The target was UPF0434 protein HYX02_03005 from Candidatus Woesearchaeota, or possibly one domain of it.

Target sequence: MPKNKQKNIEEPIPKDLFDILACPLCRGDLEYTKDKKGLICAGCGAKYPIEEGIPVLLPPKGKSLKYYQ

Starting minibinder, 77 residues: KNLSPRDTRAAKAAINDAIEHLHIELAKGPLSRRRKEQIVSDLVDEIERRVPALFRESPGARHKLTRIFMIIINALN

Predicted complex (target, then binder):
């Protein structure tokens, strides 16, 4: 049985890209959600969907577009 | 991937700054496809200037980042 179907997607983001991404709100570390359909920030709890293997790192509406922080 | 901790922090910062810039541009109004492509290309180029080791140590990272930014900028439009 192929591994690609057992949990929807096992790790949808390439590891070399995943390791350099950070939460756009607080710069905290990102973790996969349990269903691997998104990322969640370990620091602030913000969630970001993954679309076609690509994380959509957009702050939630109404959240700060803080300067380079 | 074996970026130094300093280069890793710099890459994370540069990528987050680019994402924030996407938000700023999209808040100004709808963007044409050509303008979206221009903005994304400029942001990826800026990341390369700030953290050249990123693209040296991770072949294909330019294409992957370009795809990320294009999906983000299109998702807001």
């Amino acid at each position: 049985m192929p591994k690609n179907k057992q949990k929807n997607i096992e790790e949808p983001i390439p590891k070399d890209l995943f390791d350099i991404l950070a939460c756009p709100l607080c710069r905290g570390d990102l973790e996969y959600t349990k269903d691997k359909k998104g990322l969640i920030c370990a620091g602030c709890g913000a969630k970001y969907p993954i679309e076609e293997g690509i994380p959509v790192l957009l702050p939630p509406k109404g959240k700060s577009l803080k300067y380079y922080q | 991937k074996n970026l130094s901790p300093r280069d890793t922090r710099a890459a994370k910062a540069a990528i987050n700054d680019a994402i924030e810039h996407l938000h700023i541009e999209l808040a100004k109004g709808p963007l044409s496809r050509r303008r979206k492509e221009q903005i994304v290309s400029d942001l990826v180029d800026e990341i390369e200037r700030r953290v050249p080791a990123l693209f040296r140590e991770s072949p294909g990272a330019r294409h992957k980042l370009t795809r990320i930014f294009m999906i983000i900028i299109n998702a807001l439009n």

The site included a helical stretch around target D16, L17 and I20, the loop that followed it, and a largely nonpolar loop from target I54 to P59. Every structure and binding outcome here was computed, and nothing was measured. Each candidate was made from the incumbent, the best design so far, and compared with it. Residues belong to the binder unless marked as the target's.

## Candidate 1

P59->H with I68->N was predicted to weaken binding. I68, on helix 4, had rested against target L17, I54 and P55, while loop residue P59 had no stable contact. The variant could not be placed reliably. A polar amide probably suited that nonpolar patch poorly, though neither mutation was tested alone.

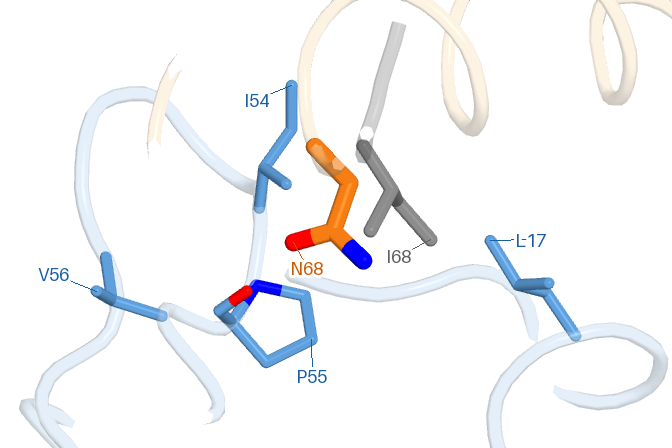
I68->N beside target L17, I54, P55 and V56, with the old side chain gray, the new one orange and target residues blue. In every panel, a dashed line is a polar contact in that particular model; the description keeps to bonds found in a majority of the models.

## Candidate 2

A75->Y, on helix 4, had a neutral predicted effect and was not kept. Alanine had grazed target V56 and L58, whereas tyrosine lay against target P49, E51 and V56. The added surface brought no evident benefit.

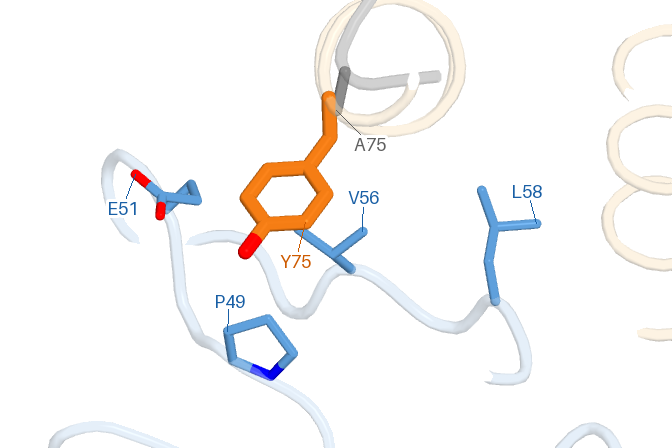
A75->Y with target P49, E51, V56 and L58.

## Candidate 3

K64->L with I72->T, both on helix 4, was predicted to strengthen binding, and the pair was carried forward. L64 kept lysine's contacts with target P14 and L17 but gave up its salt bridge to target D16. T72 retained target L58 and lost target L57, while K12's bridge to target D29 also disappeared. Leucine may have suited its nonpolar neighbors enough to offset these losses, but its contribution was not isolated.

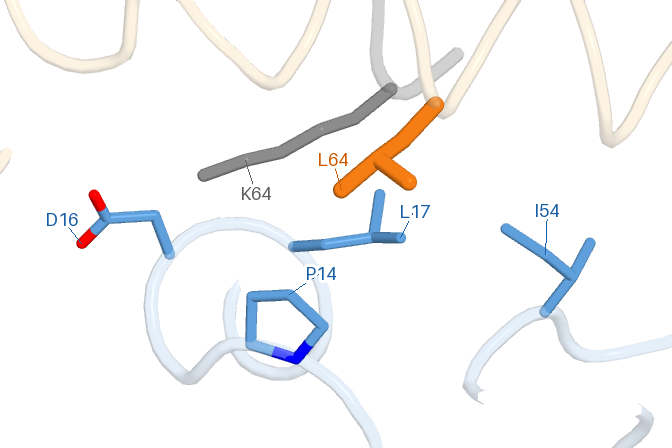
K64->L among target P14, D16, L17 and I54.

## Candidate 4

H23->I, on helix 1, left predicted binding about the same, so the incumbent stayed. Isoleucine preserved histidine's contacts with target P59 and L65 and added target Y68, while I24 reached target Y67. Either side chain seemed acceptable here.

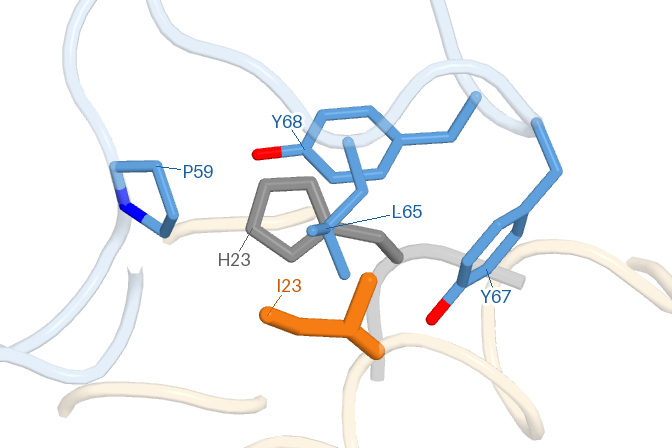
H23->I near target P59, L65, Y67 and Y68.

## Candidate 5

With K1->R and A11->F, the design was far less likely to bind, by the model. Terminal K1 had no persistent partner, while A11, on helix 1, had sat against target I20. No reliable arrangement emerged for the variant. A phenyl ring may have overfilled the space that alanine occupied, although the arginine could not be ruled out.

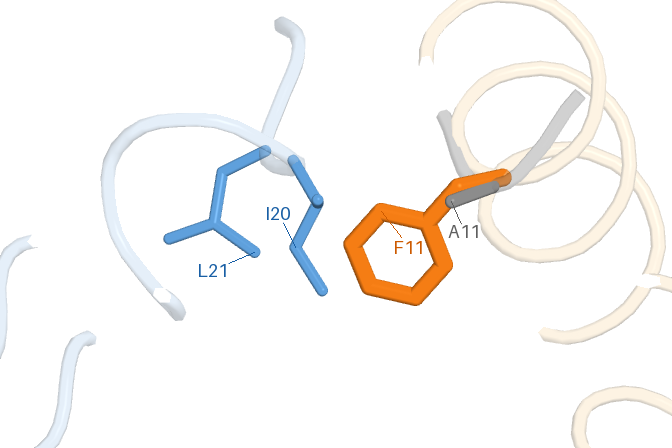
A11->F by target I20 and L21, with the variant laid onto the earlier design's pose.

## Candidate 6

K12->R with I19->V, both on helix 1, made little predicted difference and was set aside. Lysine had touched target I20, L21 and A22. Arginine kept much of that packing, hydrogen-bonded to the backbone of target D19 and L21, and paired with target D29. Valine, like isoleucine, met target P24 and L57, and E20 gained a salt bridge to target R27. The extra polar contacts gave no net advantage.

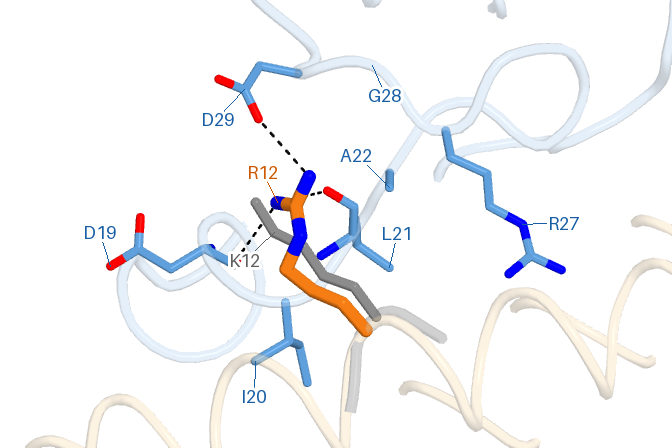
K12->R with target D19, I20, L21, A22 and D29.

## Candidate 7

The predicted effect of K1->S was positive, and it joined the incumbent. Lysine had made no lasting contact from the N-terminal loop, but serine settled against target D16. Its small size may have let the terminus approach more closely.

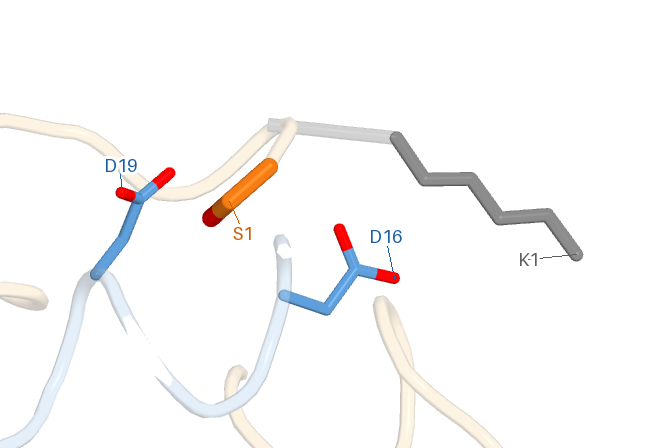
K1->S near target D16 and D19, with the old binder laid onto the new pose.

## Candidate 8

N16->M with L22->I, both on helix 1, had a negative predicted effect. Asparagine had hydrogen-bonded to the backbone of target C23, whereas methionine leaned on target A22, P24 and R27. Position 22 had no regular target contact in either form. Losing the hydrogen bond was a plausible cause, though a change within the binder could also have mattered.

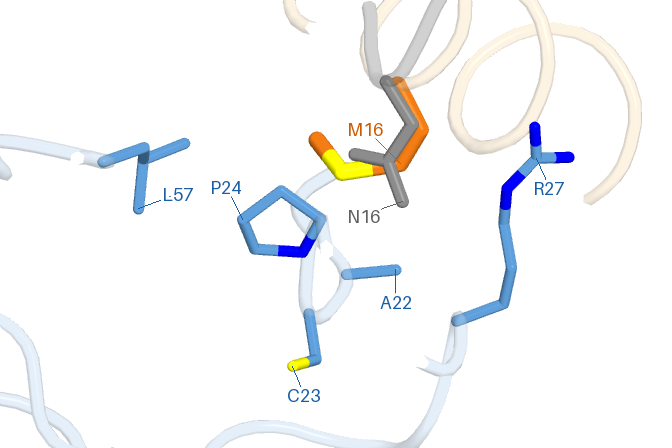
N16->M beside target A22, C23, P24 and R27.

## Candidate 9

L3->W, in the N-terminal loop, was predicted to weaken binding. Leucine had only brushed target I20. Tryptophan covered target D16 and I20, and S58 gained a hydrogen bond to target D16. These gains did not explain the decline.

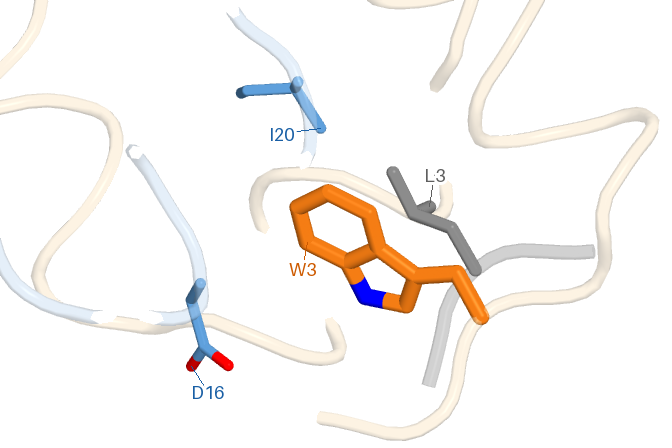
L3->W with target D16 and I20.

## Candidate 10

K12->H with A75->V was predicted to weaken binding greatly. K12 had lain along target I20, L21 and A22, and A75 against target L58, but the variant's placement was uncertain. Histidine may have lacked the reach and charge of lysine or arginine. Position 75 had accepted tyrosine, so size alone was an unlikely problem there, though valine's branching could have strained the helix.

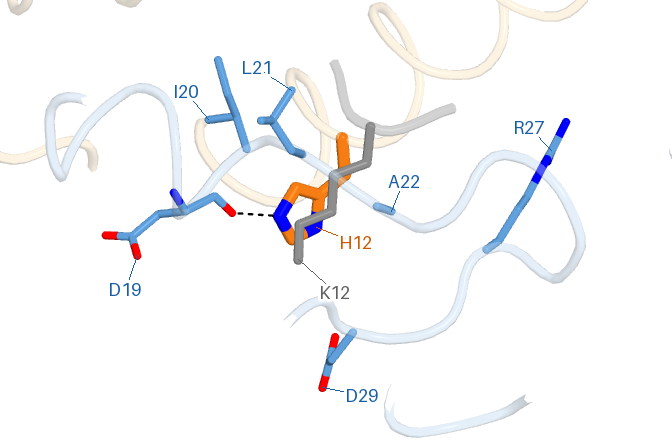
K12->H near target I20, L21, A22 and D29.

## Candidate 11

A61->I, on helix 4, made the design more likely to bind, by the model, and was kept. Alanine had no consistent contact, while isoleucine reached target L17 and I20, apparently filling a nonpolar gap beside the target helix. Elsewhere, I24 picked up target Y68.

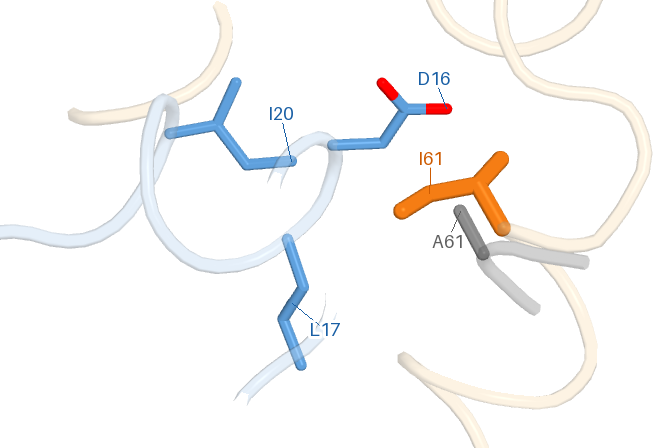
A61->I beside target D16, L17 and I20.

## Candidate 12

Predicted binding held level with E20->S, on helix 1, and the incumbent stood. Serine gave up glutamate's salt bridge to target R27 without finding another partner, and I24 lost target Y68. Both contacts appeared dispensable.

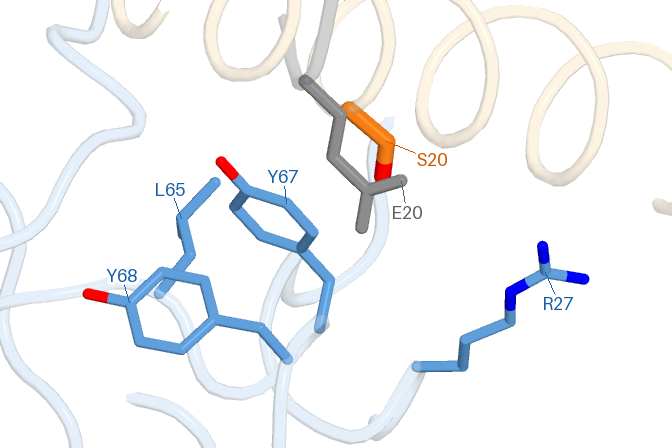
E20->S with target R27, L65, Y67 and Y68.

## Candidate 13

For S58->Q with R67->Y, the predicted effect was negative. Loop position 58 still touched target D16 but no longer hydrogen-bonded to it. On helix 4, position 67 kept target I54 but lost its salt bridge to target E52. L64 also parted from target L17, and I19 from target P24. Either polar loss, or the looser packing, could have been responsible.

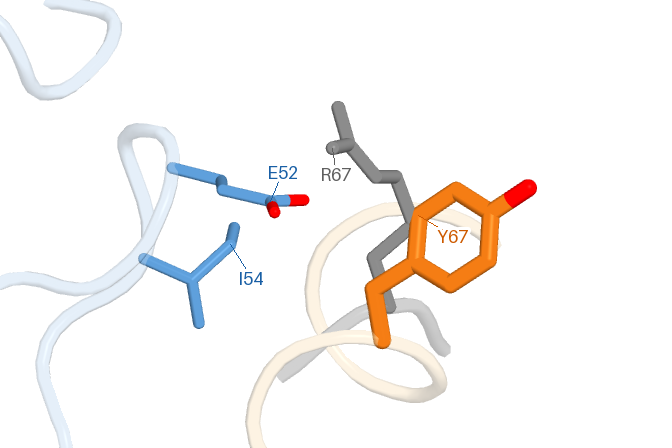
R67->Y next to target E52 and I54.

## Candidate 14

I68->Y left the design about as likely to bind, by the model, and was not adopted. The ring kept target I54 and exchanged target L17 and P55 for target L21 and L57. Other contacts shifted both ways: I15 gained target L21, while D17 lost its bridge to target R27. The patch seemed able to accommodate a larger, mostly nonpolar side chain.

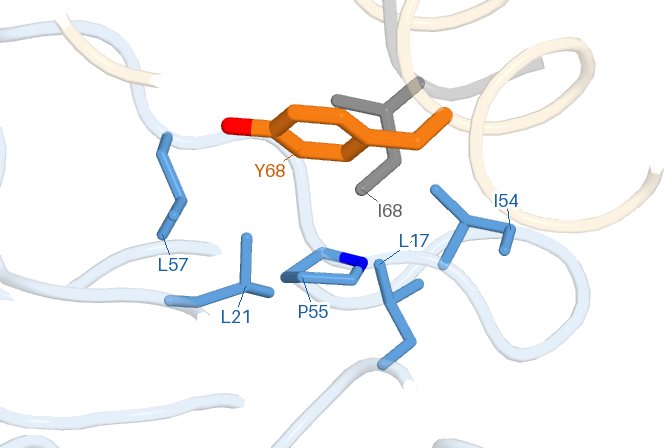
I68->Y among target L17, L21, I54, P55 and L57.

## Candidate 15

E57->Q with L76->S was neutral in the prediction, and neither was retained. On helix 3, position 57 lost a faint contact with target D16. Near the end of helix 4, serine met target L58 as leucine had. T72 gained a hydrogen bond to the backbone of target L57 while I71 lost target V56, so gains and losses may have balanced.

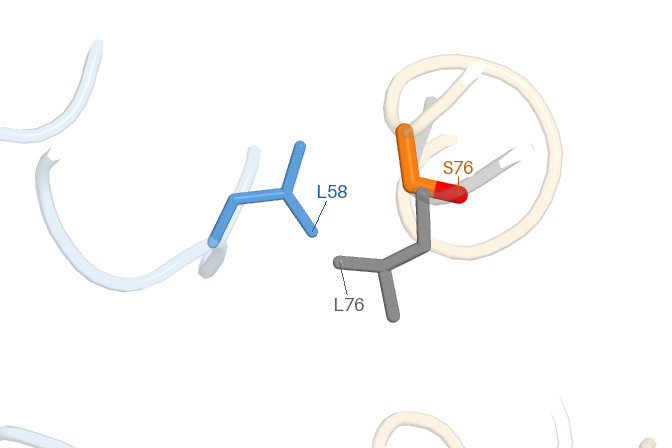
L76->S beside target L58.

## Candidate 16

I19->M with L76->F produced no clear change in predicted binding, leaving the incumbent in place. Methionine held target L57 but lost target P24, and phenylalanine took over leucine's contact with target L58. Both positions stayed nonpolar, which may have made the swaps easy to absorb.

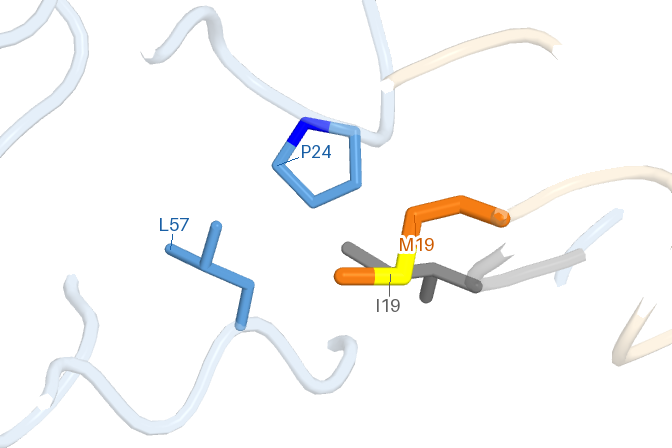
I19->M with target P24 and L57.

## Candidate 17

E20->D was predicted to leave binding essentially unchanged and was dropped. The shorter acid maintained the salt bridge to target R27, while H23 lost target L65 and I24 lost target Y68. Together with the serine result, this suggested a permissive position.

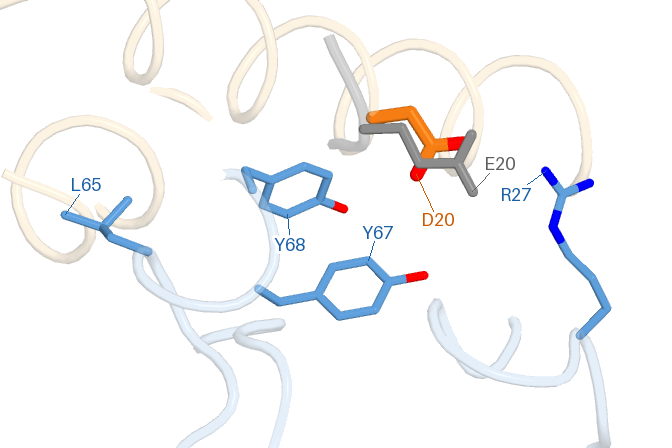
E20->D near target R27, L65, Y67 and Y68.

## Candidate 18

I19->F with I68->L was predicted to strengthen binding and became the incumbent. F19 kept target L57 and released target P24. L68 kept target I54 and P55 and traded target L17 for target L57. I15 also gained target L21, I61 reached target D16, and R67 hydrogen-bonded to the backbone of target E52. The new side chains may have fitted better around target L57, but neither could be credited alone.

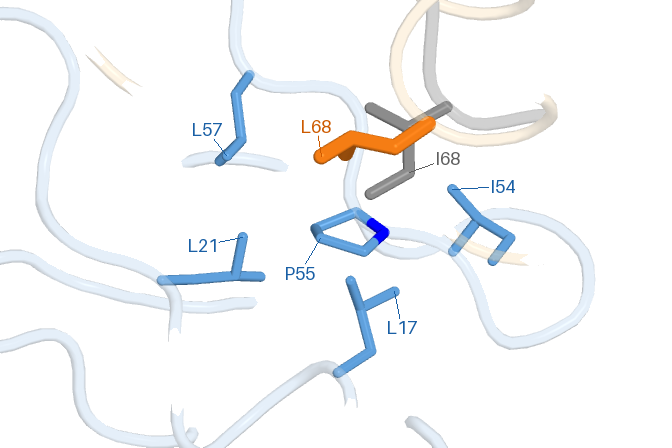
I68->L among target L17, L21, I54, P55 and L57.

## What the predictions favored

Candidate 18 was the best overall and, by the model, far more likely to bind than the start. It carried K1->S, I19->F, A61->I, K64->L, I68->L and I72->T.

Final sequence: SNLSPRDTRAAKAAINDAFEHLHIELAKGPLSRRRKEQIVSDLVDEIERRVPALFRESPGIRHLLTRLFMITINALN

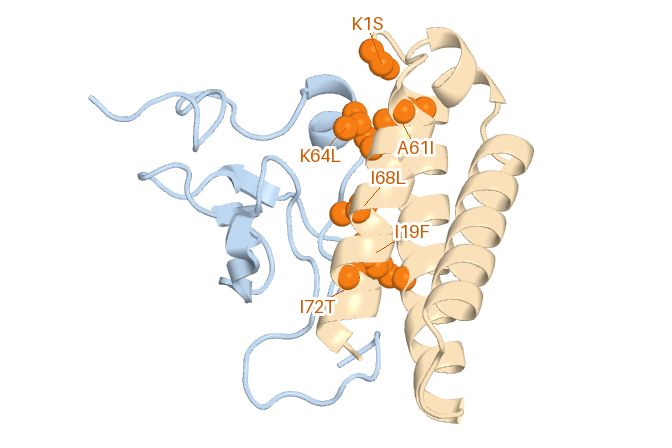
The final complex, with the target pale blue, the binder pale orange and side chains that differ from the start as orange spheres.

The predictions favored a nonpolar face built mainly from helices 1 and 4. A11, I15, L54 and I61 gathered around target I20, and L64 covered target P14 and L17. F19, L68 and I71 engaged the stretch from target I54 to L57. Isoleucine at 61 and serine at 1 each helped alone, although the serine's contact did not persist in the final complex.

Around that face, the favored design kept a small residue at 11, a long positive one at 12, and hydrogen-bonding side chains at 16, 58 and 67, facing target C23, D16 and E52 respectively. Positions 20, 23 and 76 tolerated the replacements tried, and extra contacts did not reliably help.

The predictions argued against tryptophan at 3. With less certainty, because the mutations came in pairs, they also argued against bulk at 11, histidine at 12, a small polar residue at 68, and giving up the polar contacts at 16, 58 and 67.